The target is the cell shape-determining protein MreC from Enterococcus faecium: MSLLVSPDSWQDMLIVDKVSKDGIEANMAVMSQKGLIGRVIEVNTASSKIELLSSSNESSNHFPVRVSSANGEAFGLLKNYDEKLHALVVTQLTGDTDIKEGDVVQTSGLGGNSPANLPIGTVIKTKPDSYGLDREVYVKPYAEMYDVSVVTIVQRLAED

The starting design is a 64-residue minibinder: DPNTLRIYDELFRDGDRPVLRFRIEQGDRTLAADARRLERDGDQYYVATEFDGYRFLFIFRERQ

Computed backbone of the complex, before any changes:
């Protein structure tokens, strides 16, 4: 069985041969068995592109997330991947809820583009951002982004 | 968490055809569980299912 890896894997993209006629739409979440690996960013005539969470560029990889702690929840955006730490970076966190190592991170569903409650990973540390106005939360992903045999595209269907 | 979605899958062969066994849970509820012969389209295999207001499309690509 083949891995879903394109020749452009160093650009943190997956290519699948499924498109809109197969029910694929932009912004659909993409899962591995262990957790979230990315989302659909482009649907073309013959293929679709999936951007992995491990992408470190400034493009569209801003996933709305929530962090669950003992004393409440914080909501933020998954914006970056830190290659030195092998960690996802969450910023723009709401409030001052205390966030600790081991706290669980999942999709929030805010913005309506992706389903809530998809597993992402656990917190490994926090630090202030460069301006001291916010904090950065570093998350160890559950998923292994480049060693995936099956991917699952997930959509919450409209309730109308 | 009672709302967390978890996806479990396993690929195996039944003769020369790949079969996907899968289970989809939300919290402690099982939303779907089945074993499906995968449909081929080009160099990829897939199966689609819908349950409880979700659509799931499983995709894999056969190794050479």
């Amino acid at each position: 069985m083949s891995l879903l890896v394109s020749p452009d894997s160093w650009q943190d993209m997956l290519i699948v041969d499924k498109v809109s006629k197969d029910g694929i739409e932009a912004n659909m979440a993409v899962m591995s068995q262990k957790g979230l690996i990315g989302r659909v960013i482009e649907v073309n005539t013959a293929s679709s592109k999936i951007e992995l969470l491990s992408s470190s560029n400034e493009s569209s990889n801003h996933f709305p997330v929530r962090v669950s702690s003992a004393n409440g929840e914080a909501f933020g955006l998954l914006k970056n991947y830190d290659e030195k730490l092998h960690a996802l970076v969450v910023t723009q966190l709401t409030g001052d809820t205390d966030i600790k190592e081991g706290d669980v991170v999942q999709t929030s569903g805010l913005g309506g583009n992706s389903p809530a409650n998809l597993p992402i990973g656990t917190v490994i540390k926090t630090k202030p951002d460069s301006y001291g106005l916010d904090r950065e939360v570093y998350v160890k992903p559950y998923a292994e982004m480049y060693d995936v045999s099956v991917v699952t595209i997930v959509q919450r269907l409209a309730e109308d | 968490d009672p709302n967390t979605l978890r996806i479990y899958d396993e690929l195996f062969r039944d003769g020369d055809r790949p079969v996907l066994r899968f289970r989809i849970e939300q919290g402690d509820r099982t939303l779907a569980a089945d074993a499906r012969r995968l449909e081929r389209d080009g160099d990829q295999y897939y199966v689609a299912t819908e349950f409880d207001g979700y659509r799931f499309l499983f995709i894999f690509r056969e190794r050479q």

The site centers on the target strand running from V151 to R156, which pairs backbone to backbone with the binder's strand 6. Alongside it, binder strand 1 crosses target M31, Q33, N117 and L118, while strands 4 and 5 meet target V16, D17 and K18. All structures and binding changes here come from computation, not lab measurement. Each mutant is built on the parent, meaning the best binder so far, and compared with it.

## Mutant 1: G53D/R61L

Quick pass on G53D/R61L: it seems binding-neutral in the prediction, so the parent stays. D53 adds a salt bridge to target R156. L61 leaves the target's N-terminus to lie against its L14, S149 and V151. These plausible new contacts bring no net gain.

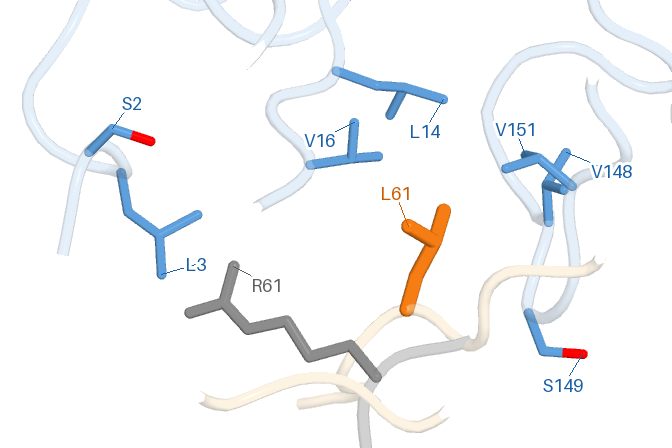
R61L near target S2, L14, S149 and V151, with the old side chain gray, the new one orange and target residues blue. Here and below, any dashes link polar atoms that lie close in one sampled model; the description keeps to bonds found in a majority of the models.

## Mutant 2: G53H/Y54P

The complex formed with G53H/Y54P is predicted to be far looser than the parent's. The mutant cannot be placed reliably. In the parent, G53 makes a backbone hydrogen bond with target L157, and Y54 rests on target R156. Losing a flexible glycine and adding a rigid proline may distort this entry into strand 6.

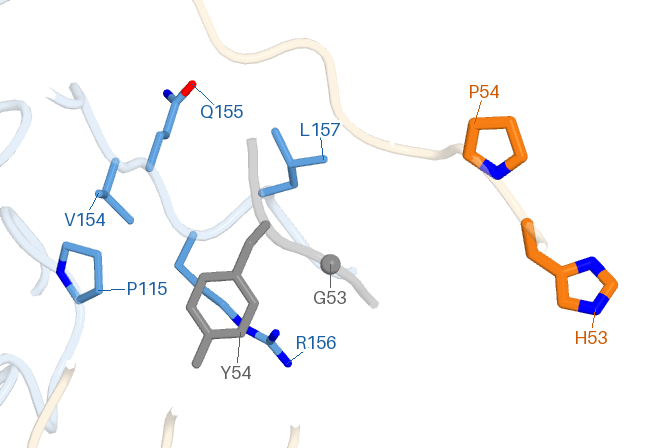
G53H/Y54P laid onto the earlier design's pose, near target P115, R156 and L157.

## Mutant 3: L57V/I59V

In the L57V/I59V variant, predicted recognition of the target is about equal to the parent's. Both valines keep the backbone bonds to target I153 and V151. V59 still touches target V16 but no longer reaches K18 or I153. Valine suits strands, which may explain why the trimming is tolerated.

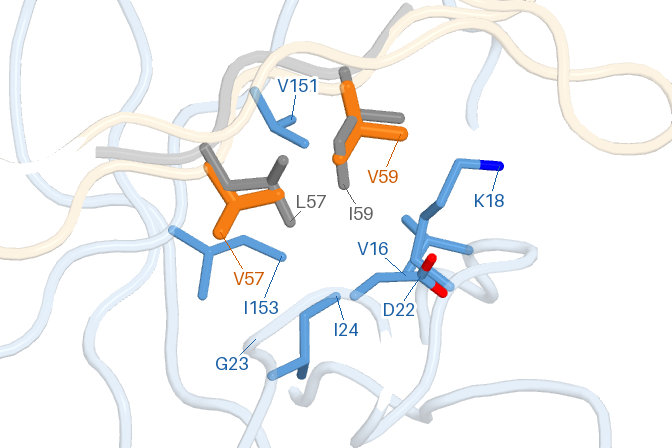
L57V/I59V near target V16, I24, V151 and I153.

## Mutant 4: R55M/F56L

Once R55M/F56L is made, the binder is expected to grip more loosely than the parent. M55 keeps its backbone pairing with target Q155 but loses arginine's additional hydrogen bond to it. L56 covers only target T152, where phenylalanine also reaches V154. Either loss could be responsible.

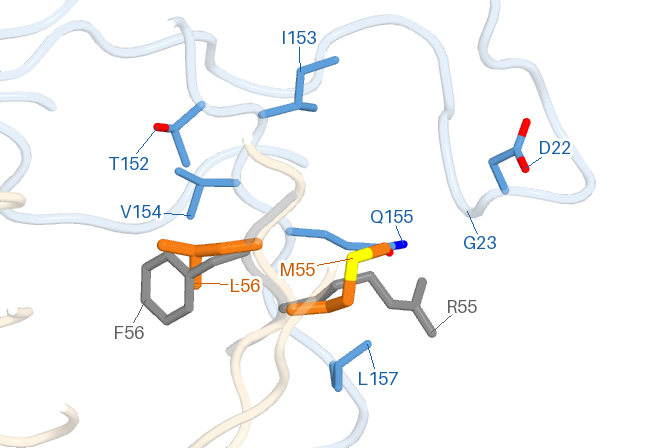
R55M/F56L near target T152, V154 and Q155.

## Mutant 5: D41S/Q44L

D41S/Q44L is predicted to leave the binder better able to bind, and it becomes the parent. S41 trades a salt bridge with target K18 for a hydrogen bond to target D17. L44 lets go of D17 but stays on target V16, while binder Y46 gains hydrogen bonds and packing with D17.

Removing a negative charge near that aspartate may help, as may giving the valine a nonpolar neighbor. The two effects cannot be separated here.

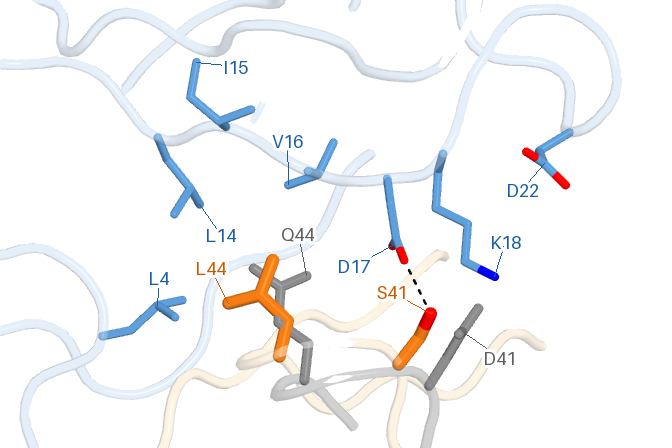
D41S/Q44L near target V16, D17 and K18.

## Mutant 6: L11K/Y54Q/R55Y

The L11K/Y54Q/R55Y form is modelled as gripping far less tightly, with no dependable bound structure. In the parent, L11 lies on target V150, Y54 lies on target P115 and R156, and R55 hydrogen bonds to the backbone of target D22. Putting polar side chains at two packing positions is a plausible cause, though R55Y may contribute.

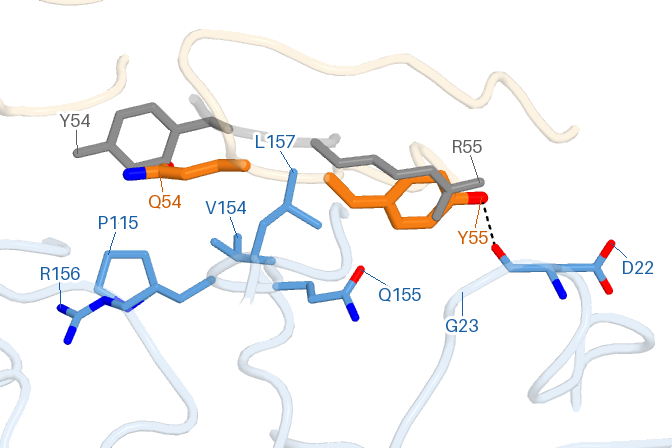
Y54Q/R55Y near target D22, P115, Q155 and R156.

## Mutant 7: I7V/D9S/S41R

Quick pass on I7V/D9S/S41R: it seems to hurt predicted binding badly. The shorter V7 loses target M31, and S9 swaps contact with target V150 for a backbone hydrogen bond to Q33. R41 forms a salt bridge with target D22 but sits near the positive K18, and binder Y46 loses its hold on target D17. Both lost packing and charge repulsion are suspects.

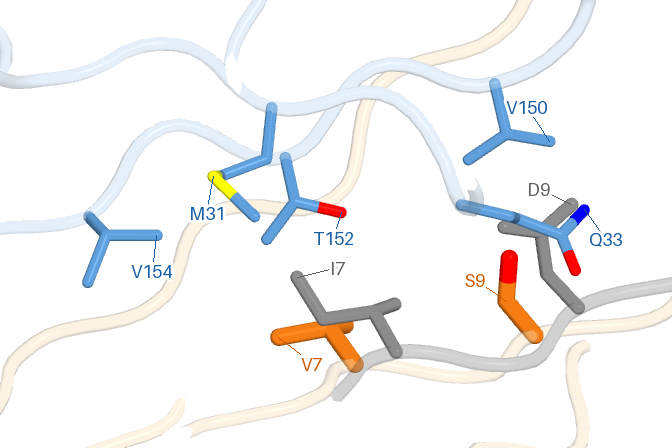
I7V/D9S near target M31, Q33, V150 and T152.

## Mutant 8: D9S/F60T

The complex formed with D9S/F60T is predicted to be tighter, making this the new parent. S9 again makes a backbone hydrogen bond to target Q33. T60 gives up the ring's contact with target M1, stays on V150 and hydrogen bonds to the backbone of S149. Binder L20 also settles against target V150.

A small hydroxyl side chain may suit this end of the paired strands. Since D9S appears here too, mutant 7's drop more likely involves I7V or S41R.

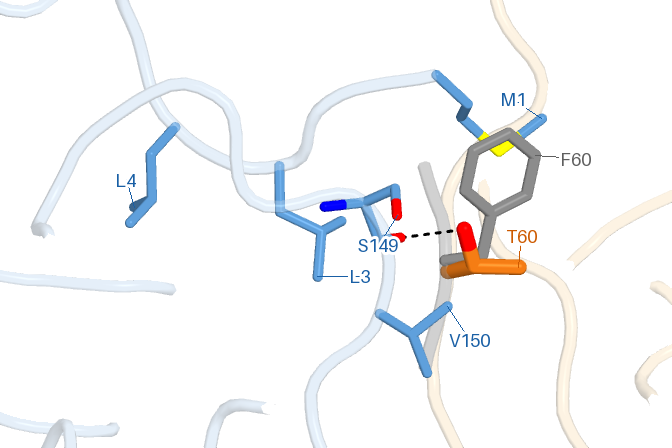
F60T near target M1, S149 and V150.

## Mutant 9: R13Y/Y45F

In the R13Y/Y45F variant, computed recognition roughly matches that of the parent, which stays. Neither position has a lasting contact with the target before or after, consistent with the lack of effect.

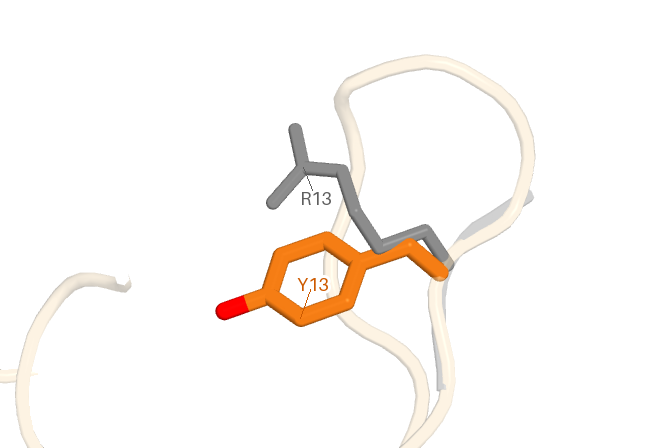
R13Y, with no target residue close enough to draw.

## Mutant 10: L11P/V19S/R63P

Once L11P/V19S/R63P is made, the binder is expected to grip more tightly, and all three mutations carry forward. P11 sits on target V150 as leucine did, position 19 stays off the interface, and P63 drops a glancing contact with target M1 and S2. Binder Y46 gains target V16, while binder L20 eases off V150. These small shifts do not clearly explain the gain.

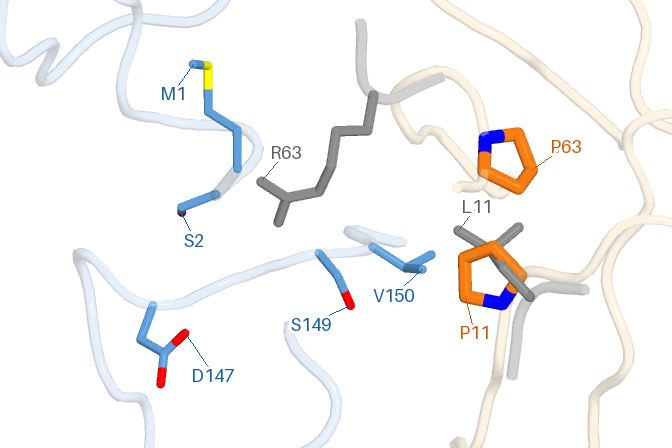
L11P/R63P near target M1, S2 and V150.

## Mutant 11: E50D/G53R

E50D/G53R is predicted to leave the binder about as able to bind, and it is not kept. The shorter D50 only grazes target L157. R53 preserves the backbone bond to L157 but brings a like charge beside target R156, which loses its contacts with binder D52 and Y54. The contacts alone would suggest a larger cost.

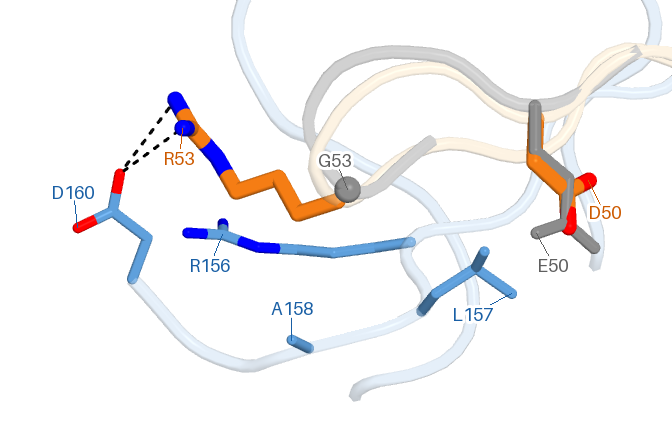
E50D/G53R near target R156 and L157.

## Mutant 12: Y8F/L31I

The Y8F/L31I form is modelled as gripping about as tightly, so the parent stands. F8 lies more fully against target Q33 than tyrosine does, and binder position 31 stays clear of the target. The tyrosine hydroxyl appears dispensable.

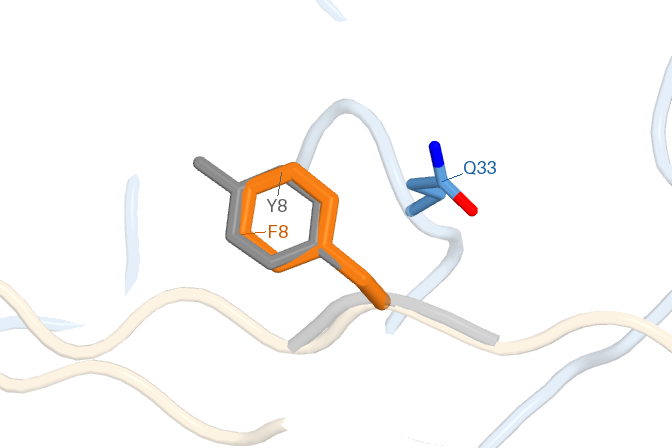
Y8F beside target Q33.

## Mutant 13: R6Q/L20T

Quick pass on R6Q/L20T: it seems to hurt binding in the prediction. R6 and L20 only brush target P119 and V150, respectively, and their replacements make no lasting contact. The cost may be indirect, since binder I7 loses target M31 and binder S41 loses its hydrogen bond to target D17.

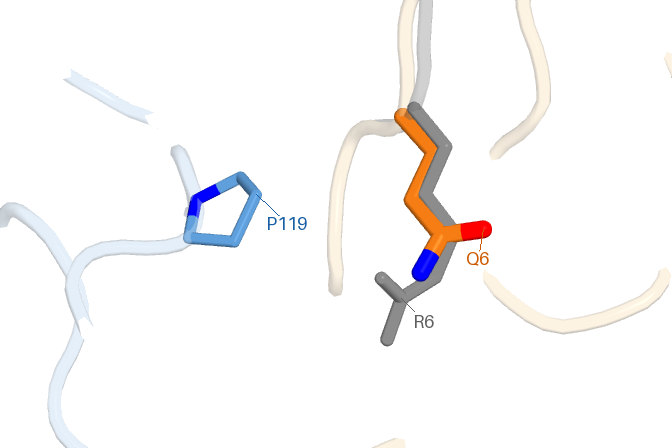
R6Q near target P119.

## Mutant 14: Y54L/T60H

The complex formed with Y54L/T60H is predicted to be about as tight as the parent's, so neither mutation is kept. L54 still rests on target P115 and R156, and H60 reproduces threonine's contacts with target S149 and V150. Position 54 apparently can do its packing without an aromatic ring.

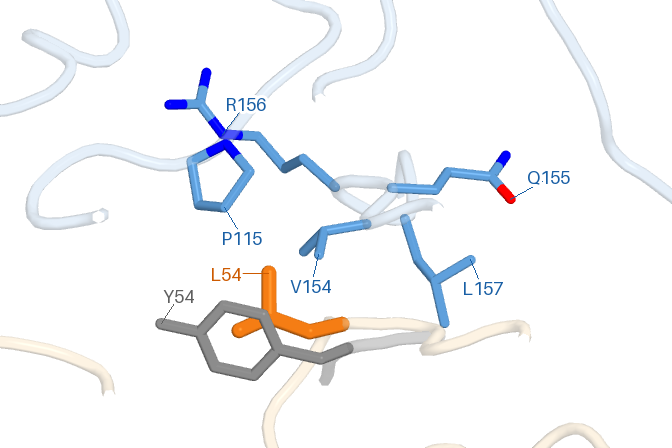
Y54L near target P115 and R156.

## Mutant 15: R55N/F56L

In the R55N/F56L variant, predicted recognition is level with that of the parent, which stays. N55 leaves target L157 but adds a hydrogen bond to Q155, and L56 now reaches both target T152 and V154. Mutant 4 lacks that extra bond and the V154 contact, which may explain the difference, although its parent also differs.

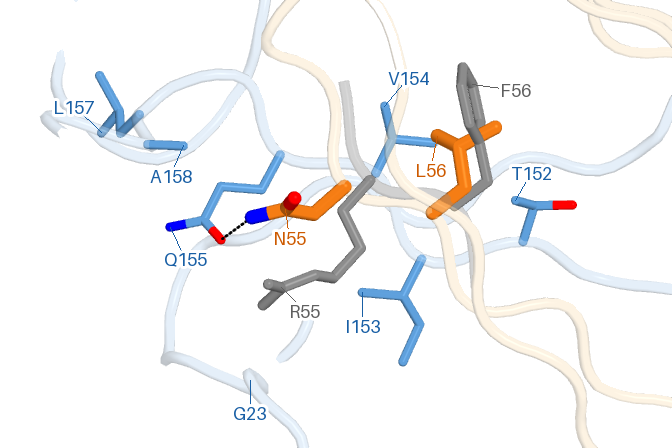
R55N/F56L near target T152, V154 and Q155.

## Mutant 16: L44V/R55H/F58N

Once L44V/R55H/F58N is made, the binder is expected to hold the target more loosely. H55 keeps arginine's contacts, but V44 falls short of target V16. N58 replaces the ring's packing on target V150 and T152 with a hydrogen bond to T152. Lost nonpolar contact is a likely cause, along with lost hydrogen bonds to target D17.

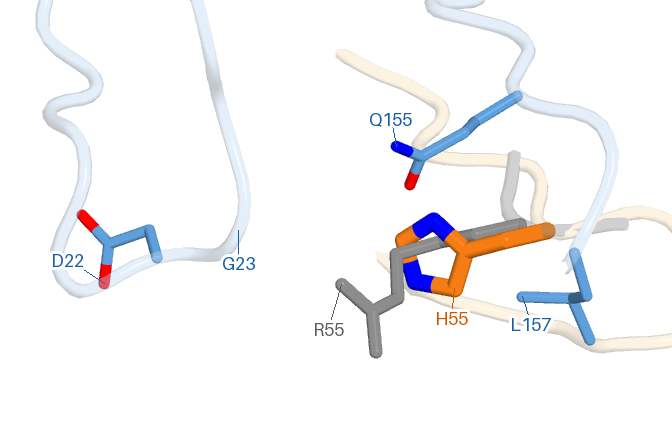
R55H near target Q155 and L157.

## Mutant 17: Y46H/L57P

Y46H/L57P is predicted to leave the binder less able to bind. H46 still contacts target D17 and K18 but loses V16. P57 has no amide hydrogen, and its backbone pairing with target I153 disappears. Valine keeps that pairing in mutant 3, so the interrupted strand is a reasonable suspect, though Y46H may share the cost.

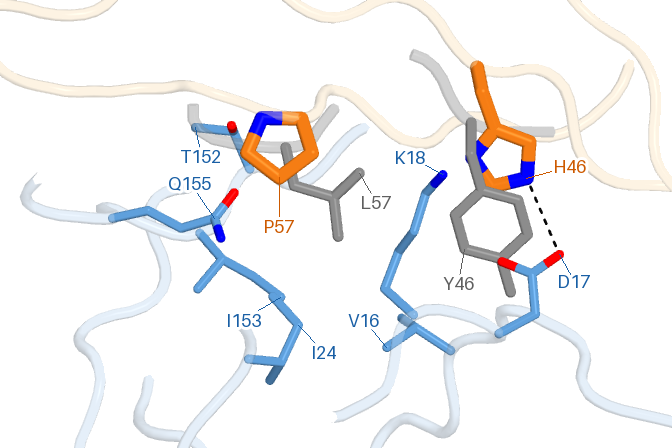
Y46H/L57P near target V16, D17, K18 and I153.

## Mutant 18: L5P/T60I

The L5P/T60I form is modelled as gripping far less tightly. P5 loses leucine's backbone bond with target N117 and most of its contact with L118. I60 stays on target V150 but has no hydroxyl to bond with S149. Binder S9 also loses its bond to target Q33, suggesting that strand 1 loosens more widely.

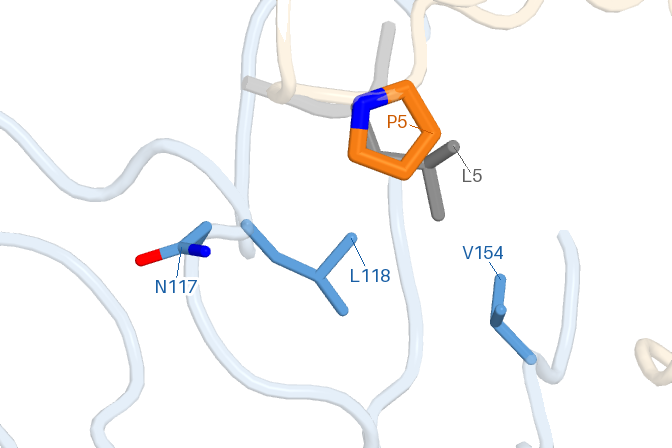
L5P near target N117 and L118.

## Mutant 19: L20M/Y54R

Quick pass on L20M/Y54R: predicted binding falls sharply. M20 lies more fully on target V150. R54 keeps target P115 but loses R156, plausibly because the two arginines repel. Binder S41 and Y46 also lose their hydrogen bonds to target D17, and neither mutation can be singled out as the cause.

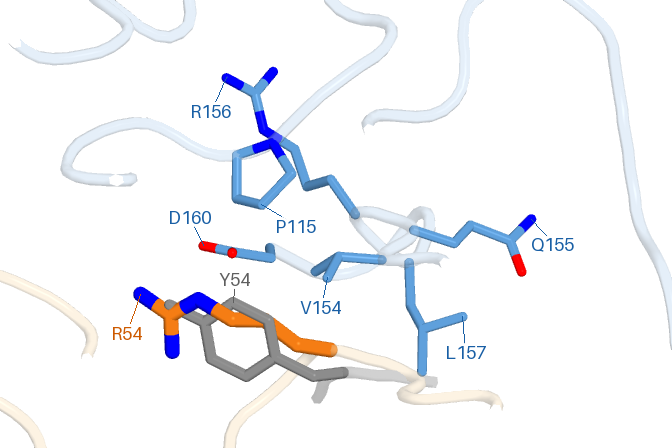
Y54R near target P115 and R156.

## The final design

The best design is mutant 10, which carries D9S/L11P/V19S/D41S/Q44L/F60T/R63P and is predicted to bind far better than the start.

Its sequence is: DPNTLRIYSEPFRDGDRPSLRFRIEQGDRTLAADARRLERSGDLYYVATEFDGYRFLFITREPQ

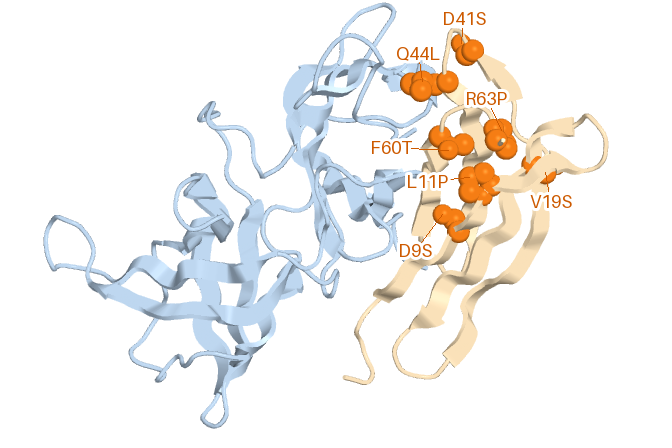
The final complex, with the target pale blue, the binder pale orange and side chains that differ from the start as orange spheres.

## What the target wants

The predictions favor an unbroken strand pairing, with binder positions 55, 57 and 59 bonded to the backbone of target Q155, I153 and V151. Around it they favor hydrophobic side chains on the binder: tyrosine or leucine at 54, phenylalanine at 56 (leucine passes in one context), phenylalanine at 58, and aliphatic residues at 57 and 59. At 60, threonine or histidine can supply a hydrogen bond to target S149.

On the flanks, the favored designs keep binder L5 and I7 against target L118 and M31, and set binder S41, L44 and Y46 around target V16 and D17.

The changes to avoid, all inferred from combined mutations, are proline at binder 5, 54 or 57, polar replacements at 54 or 58, and arginine at 41 or 54, where it faces the target's positive K18 or R156.